# A minibinder on the aromatic surface of a CopG family protein

The surface covered by our binder was rich in aromatic side chains, set among polar and charged residues on strands, loops and helices. It belonged to a ribbon-helix-helix CopG family protein from Falsochrobactrum ovis.

Here is the target: MTKQLVISMSKDKEATLRRVYVLPQELVDRIVQFQKEKGYPSEVEAVRKLLDEALLYRDSPDTIIKRFTSRLTTLKMPSEVSKDVLVGHPLVTKISFLSNAVQFKVSSGEEYRIYDTGKVQYYNSFAETWTDYDDFPF

And here is the starting minibinder, 68 residues long: GRITQTVTDRGREYTVTADYDENDPEESLRRIKAELERKAEETGLENVYRLLLFRFYQFLTAIIARLQ

Co-folded model of the target and the binder:
């Protein structure tokens, strides 16, 4: 049996698009089981969470940092940017708020610090010091 | 010298051992970079090998700092 994904009702100013997908029955059964386990109010809400998480898992640390620094030019405050970019991100395992910066750790073990100026540092565990990220030659 | 770096990605460990010259860490980094870029191409595991390279970079940068 094939299920369709419909996300077309707009209550606010529309950041939504309607798409129709034909999915294998076994996949739909797994989505419904996830919905039940997590207590989501609808199948489409479960799908939204699954897709968002899957796409977030594809991020590199550099991608996360670039998203953060891009949002920082608009929001100006690292703490507000962290709510948008870091909170709930599946690869972010720890967030610490400093007076002028946000520090976070990713699941691969690296730690980063992003200042309200846009300066980025990483912790070099071999040197036991914070090092400017913009010197990274990759 | 010789150093081994390990990263974990989605519950799987990836390990690379590399030789390096304490007296020429920049040359060592260039060689290691080329090797890891080749591995990334061969395996399709670009994020894994970028993390590994970052680990070697951190180590060799600490050596560079001690020489200066």
């Amino acid at each position: 049996m094939t299920k369709q994904l419909v996300i077309s009702m707009s209550k606010d100013k529309e950041a939504t698009l309607r798409r129709v997908y034909v999915l294998p029955q076994e996949l739909v059964d797994r989505i419904v089981q996830f919905q039940k386990e997590k207590g989501y109010p609808s199948e489409v809400e479960a799908v939204r969470k699954l897709l968002d998480e899957a796409l977030l898992y594809r991020d590199s640390p550099d991608t996360i940092i670039k998203r953060f620094t891009s949002r920082l030019t608009t929001l100006k405050m690292p703490s507000e940017v962290s709510k948008d970019v870091l909170v709930g991100h599946p690869l972010v395992t720890k967030i610490s708020f400093l007076s002028n910066a946000v520090q976070f750790k990713v699941s691969s073990g690296e730690e980063y610090r992003i200042y309200d100026t846009g300066k980025v540092q990483y912790y070099n565990s071999f040197a036991e010091t914070w090092t400017d990220y913009d010197d990274f030659p990759f | 010298g010789r150093i081994t770096q390990t990263v974990t990605d989605r519950g799987r460990e990836y390990t690379v051992t590399a030789d390096y010259d304490e007296n020429d860490p920049e040359e060592s980094l260039r060689r290691i970079k080329a090797e890891l870029e080749r591995k990334a191409e061969e395996t399709g595991l670009e994020n894994v090998y970028r993390l590994l390279l970052f680990r070697f970079y951190q180590f060799l940068t600490a050596i560079i700092a001690r020489l200066q």

Every structure, and every verdict on whether binding rose, fell or held, came from computation rather than measurement.

The binder made most of its contacts through its second helix. There, Phe54 lay against the target's Glu110, Tyr112, Tyr122 and Phe136, while its neighbours reached the target's Phe126 loop and C-terminal tail. Each variant was made from, and compared with, the best design up to that point, which I'll call the parent sequence.

## The target's tail and the patch around Pro61

We began with K33A, which shortened a lysine on the binder's first helix that rested on target Phe138. In this variant, the predicted bond with the target was about as strong as in the parent sequence, which stayed in place. Alanine still reached Phe138, suggesting that the long, charged side chain was dispensable.

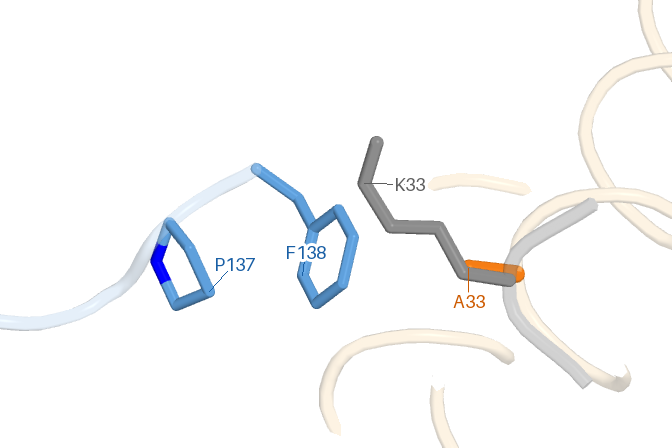
K33A beside target Pro137 and Phe138, with the old side chain gray, the new one orange and target residues blue. Here and below, any dashes link polar atoms that lie close in one sampled model; the text follows the consensus of the predictions, so the two can differ.

L51P replaced a second-helix leucine that touched target Pro61. After this mutation, the binder was predicted to bind tighter, and it became the parent sequence. Proline sat against target Ser108 and binder Arg50 met target Ser60, although binder Arg55 lost its salt bridge to target Glu110. Proline is often tolerated near the start of a helix and may have adjusted how this one sat.

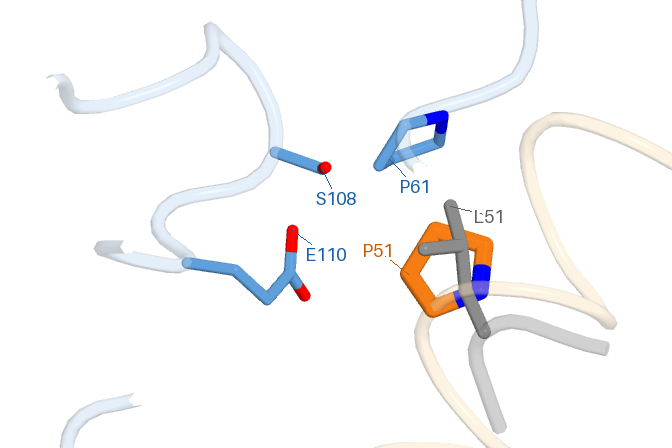
L51P with target Pro61, Ser108 and Glu110.

I3V+R50S changed the binder's first-strand Ile3, which touched target Phe126, and Arg50, which touched target Ser60. Predicted affinity went down, and the pair was dropped. The binder could not be placed reliably, so the cause remained open.

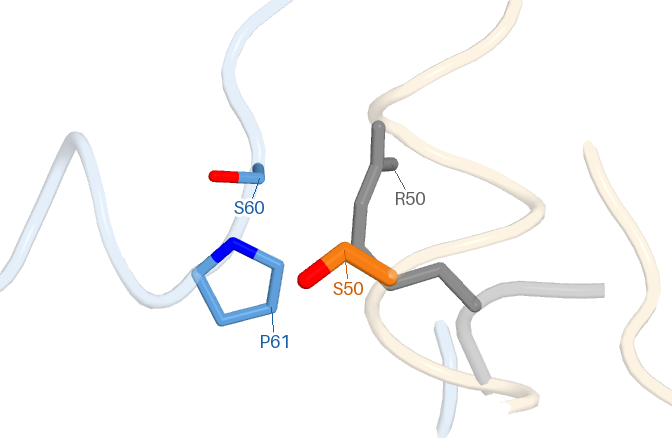
R50S near target Ser60 and Pro61.

E37D shortened a first-helix glutamate that had no lasting contact with the target. With it applied, binding was predicted to be maintained, and the parent sequence stood. Aspartate also stayed clear, and the contacts that shifted elsewhere brought no evident benefit.

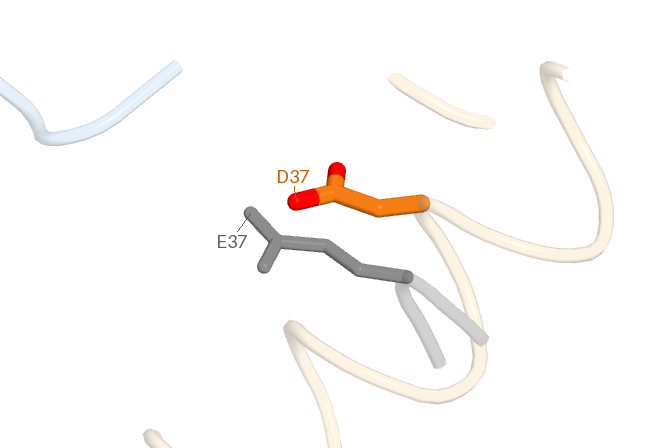
E37D, with no target residue near enough to be drawn.

## The second helix against Phe126 and Phe136

F59V exchanged a binder ring that leaned on target Phe126 for a small, branched side chain. In this variant, the modelled bond with the target was weaker, so Phe59 stayed. No dependable arrangement emerged. Valine may have been too short to replace the ring, and it is also less suited to helices.

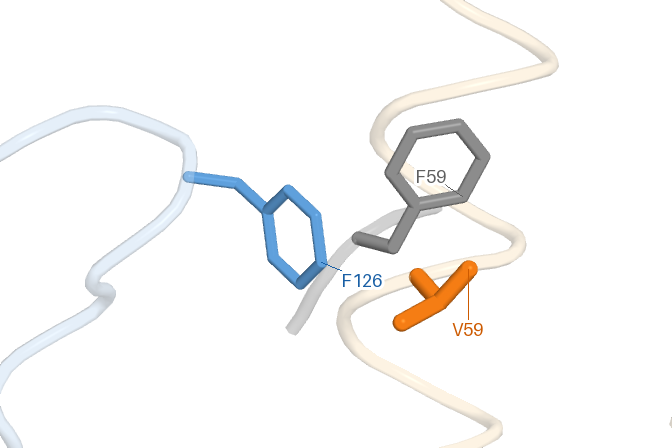
F59V beside target Phe126.

Y57I+R66V altered binder Tyr57, then resting on target Phe136, and binder Arg66, which grazed target Phe126. After these mutations, the binder was expected to bind more loosely, and neither was kept. Isoleucine touched target Phe136 and Phe138, while valine made no persistent contact. Perhaps an aliphatic group stood in poorly for the ring, but the two effects could not be separated.

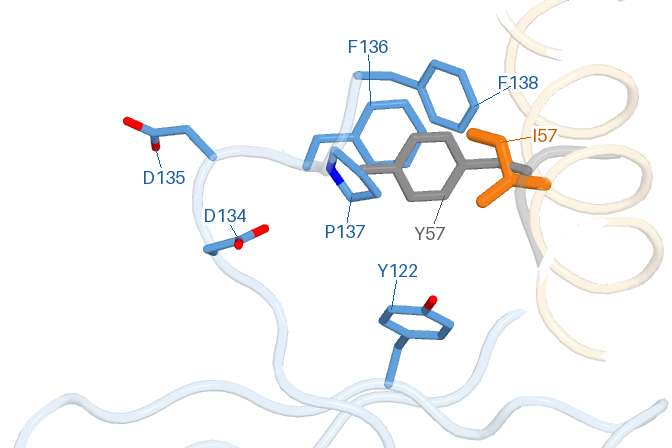
Y57I among target Tyr122, Asp135, Phe136 and Phe138.

Q58H replaced a binder glutamine nestled against target Tyr122, Asn124 and Phe126, its backbone hydrogen-bonded to Asn124. Computed affinity fell, and glutamine was retained. The complex was too uncertain to read, though a rigid imidazole might fit badly where a flexible amide had been.

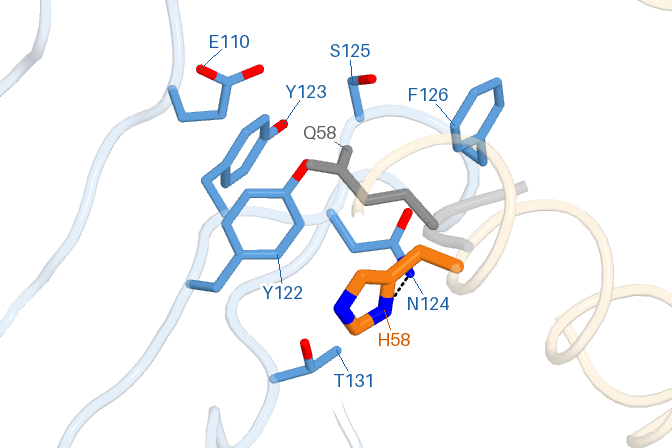
Q58H with target Tyr122, Asn124 and Phe126.

A62Y put a large ring where the binder's alanine met target Phe126 and Ala127. With it applied, predicted binding was essentially unchanged, so the parent sequence kept alanine. Tyrosine touched the same residues, which suggested room for bulk but little reward.

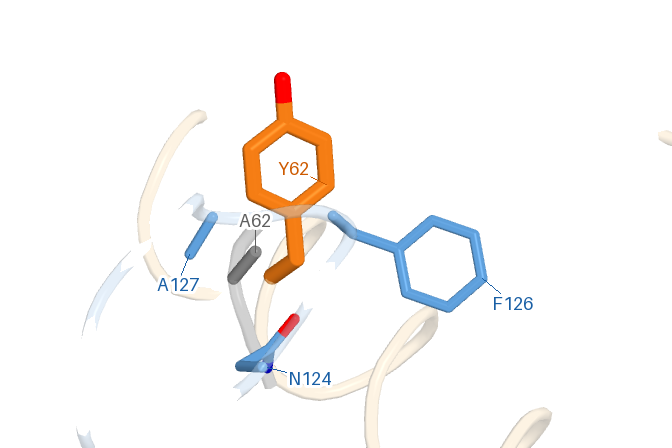
A62Y beside target Asn124, Phe126 and Ala127.

L29I+A62S changed that same alanine along with first-helix Leu29, which had no regular target partner. In this variant, the predicted bond was weaker, and the pair was set aside. Ile29 remained out of contact, and Ser62 only brushed target Phe126 and Ala127. A small polar group may have suited that nonpolar spot poorly, although L29I could also have contributed.

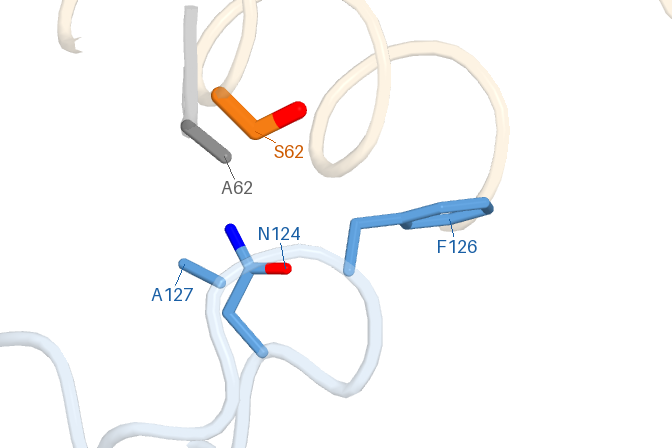
A62S beside target Asn124, Phe126 and Ala127.

## Both helices at the target's tail

I3T+K33A combined a threonine in place of binder Ile3, which touched target Phe126, with an alanine in place of Lys33, which by now had no stable contact. After the pair, the binder was predicted to bind tighter, and this became the parent sequence.

Thr3 made no steady contact, while Ala33 met target Phe138. Elsewhere, binder Arg10 and Asn47 engaged the target's own Tyr57, and the backbone of binder Gly44 hydrogen-bonded to target Arg58. The binder may have settled differently. K33A alone had been neutral, but in another background, so I can't assign the credit.

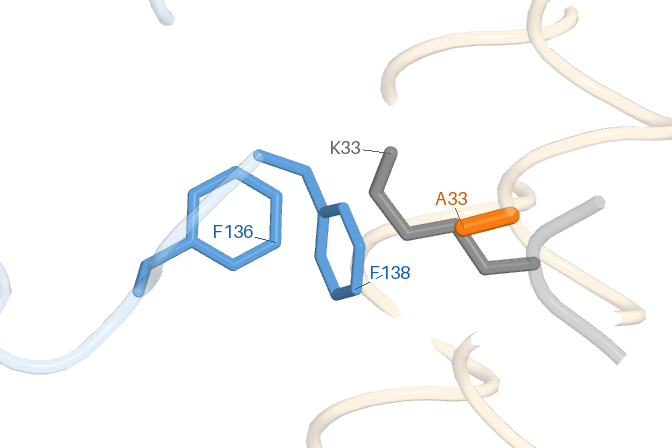
K33A with target Phe136 and Phe138.

Y57N removed the binder tyrosine that now lay on target Phe136 and Pro137 and hydrogen-bonded to the backbone of Asp135. Predicted affinity dropped sharply, and the mutation was discarded. No reliable placement was found; asparagine presumably lacked both the reach and the broad face of tyrosine.

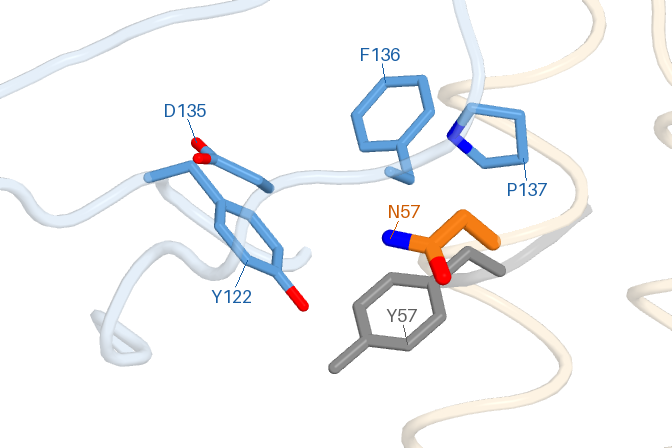
Y57N among target Tyr122, Asp135, Phe136 and Pro137.

L29I+Y57M replaced the same tyrosine together with binder Leu29, now touching target Phe138. With both applied, binding was predicted to be greatly reduced, and neither survived. The binder's position was again uncertain. Methionine has no ring or hydroxyl, a plausible explanation, though L29I may have shared the blame.

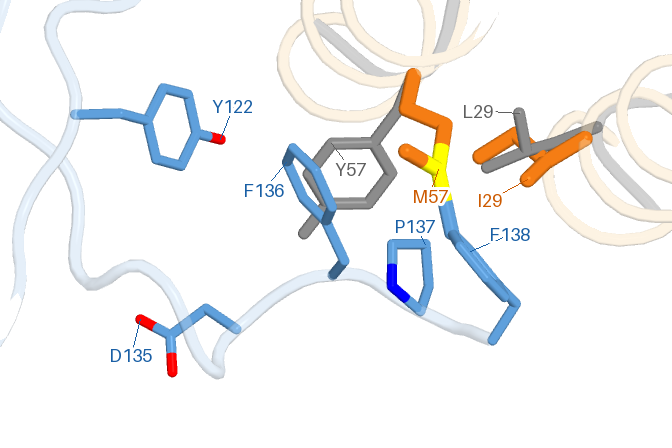
Y57M and L29I with target Asp135, Phe136, Pro137 and Phe138.

A33F+Q58L enlarged binder Ala33, next to target Phe138, and removed the amide of binder Gln58 from beside target Tyr122, Asn124 and Phe126. In this variant, the computed bond was weaker, leaving the parent sequence unchanged. Phe33 spread across target Phe136, Pro137 and Phe138, and Leu58 preserved glutamine's contacts. However, binder Arg10, Gly44 and Asn47 lost contacts with target Tyr57 and Arg58, so a local gain may have carried a cost elsewhere.

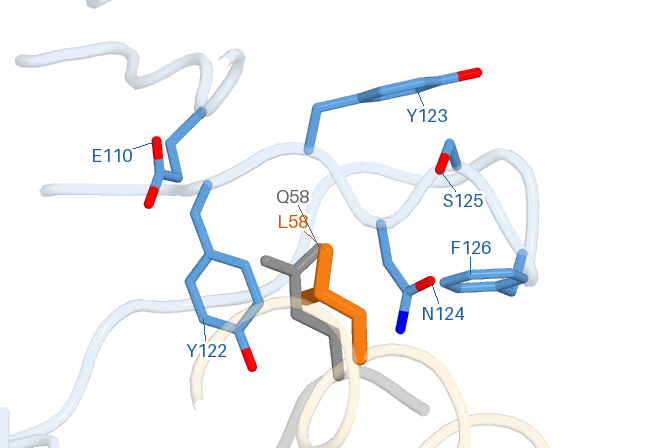
Q58L with target Tyr122, Asn124 and Phe126.

## Along the length of the second helix

V48A+P51L trimmed binder Val48, which had no consistent target contact, and restored leucine where Pro51 touched target Pro61 and Ser108. After these mutations, the binder was expected to bind tighter, and both entered the parent sequence.

Ala48 stayed off the target, and Leu51 kept proline's partners. Binder Arg55 gained a contact with target Phe126, while binder Gly44 and Asn47 lost their hydrogen bonds. These contacts did not clearly explain the result. Since proline had earlier beaten leucine, the preference here may have depended on the surrounding sequence.

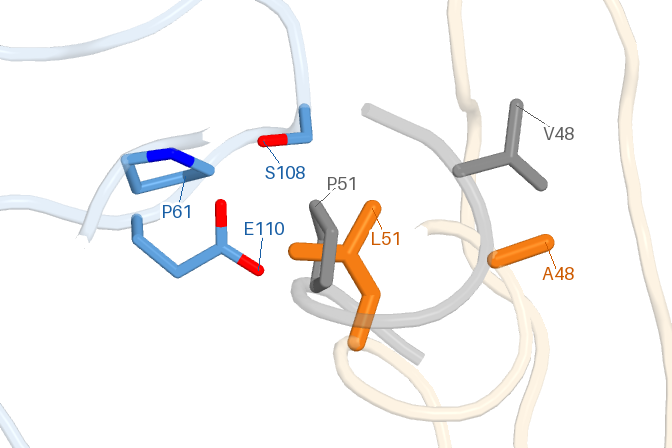
P51L and V48A with target Pro61, Ser108 and Glu110.

Q58H came up again in this new background, where the binder's glutamine still met target Tyr122, Asn124 and Phe126. Predicted affinity fell steeply, and glutamine stayed. Once more there was no trustworthy structure, consistent with histidine fitting this site poorly.

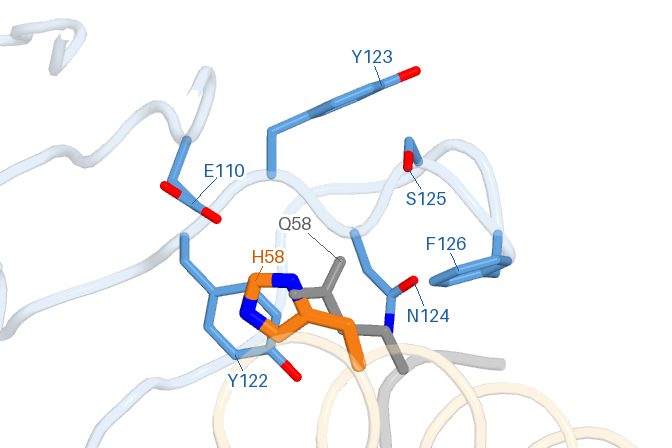
Q58H among target Tyr122, Asn124, Ser125 and Phe126.

L53D+R66A changed binder Leu53, which lay against target Phe138, and binder Arg66, which had no settled partner. With the pair applied, modelled binding was much reduced, and it was rejected. The variant could not be positioned with confidence. A charge beside a phenyl ring seemed the likelier cause, since carboxylates are costly to strip of water, but it was not tested alone.

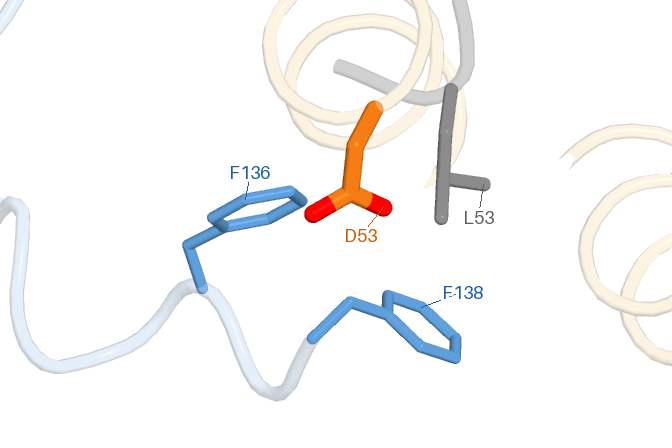
L53D, laid onto the earlier design's pose, beside target Phe136 and Phe138.

R10D+A62V reversed the charge of binder Arg10, a loop residue touching target Tyr57 near the positive Arg58, and enlarged binder Ala62 against target Phe126 and Ala127. In this variant, the predicted bond was far weaker, and neither mutation was kept. Asp10 lost hold of the target, Val62 kept alanine's partners, and binder Tyr57 lost its hydrogen bond to target Asp135. Any relief of charge repulsion was apparently outweighed.

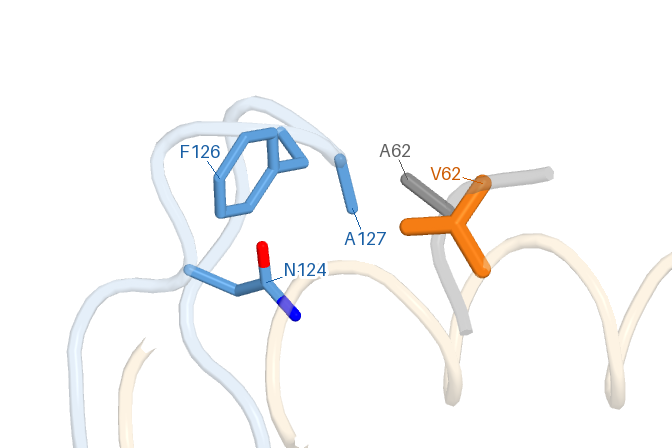
A62V beside target Asn124, Phe126 and Ala127.

E37D+Y57L altered binder Glu37, which skimmed target Phe138, and binder Tyr57, with its contacts to target Asp135, Phe136 and Pro137. After this pair, the binder was predicted to bind far more loosely, so the parent sequence stood. Leu57 retained only Phe136, Asp37 had no lasting contact, and binder Arg10, Ala33 and Arg50 lost contacts too. E37D had been neutral in an earlier background, which pointed tentatively to the missing tyrosine.

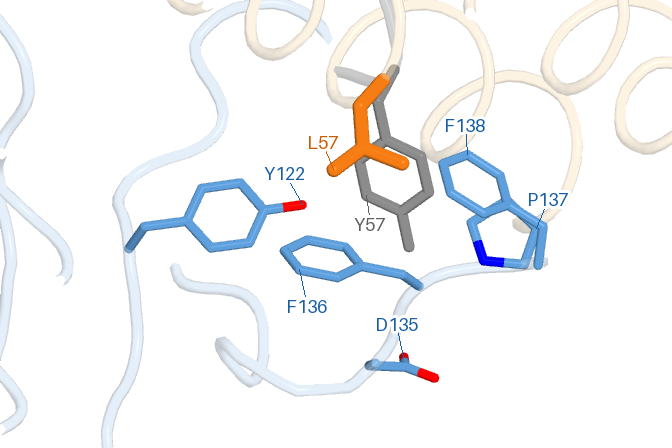
Y57L among target Asp135, Phe136, Pro137 and Phe138.

## The whole interface

The best design was the variant made by V48A+P51L, predicted to bind far better than the start. With Leu51 restored, its net mutations were I3T+K33A+V48A.

Here is its sequence: GRTTQTVTDRGREYTVTADYDENDPEESLRRIAAELERKAEETGLENAYRLLLFRFYQFLTAIIARLQ

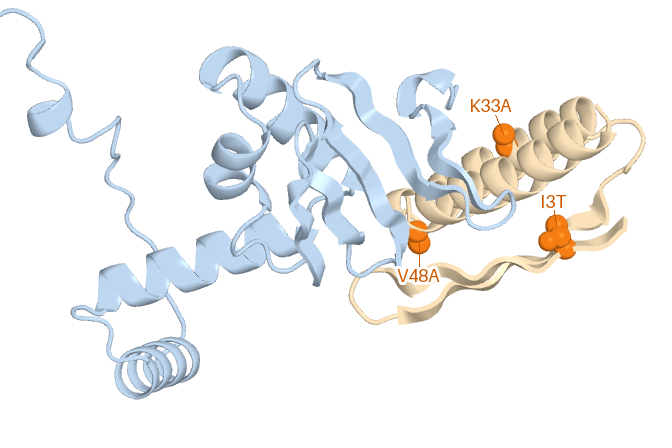
The final complex, with the target pale blue, the binder pale orange and side chains that differ from the start as orange spheres.

So what did this target want? The predictions favored a helix that met its aromatic surface with rings: binder Tyr57 on the target's tail, hydrogen-bonded to the Asp135 backbone, and binder Phe59 against target Phe126. Between them they favored glutamine at position 58. Binder Phe54 was broadly engaged too, although never varied.

Around that core, they favored nonpolar binder residues: Leu29, Ala33 and Leu53 by target Phe138, leucine or proline at 51 depending on context, and alanine at 62, where tyrosine was tolerated.

They disfavored asparagine at binder position 57, histidine at 58 and valine at 59. With less certainty, because these came in pairs, they also argued against aliphatic residues at 57, aspartate at 10 or 53, serine or valine at 62, and Phe33 combined with Leu58.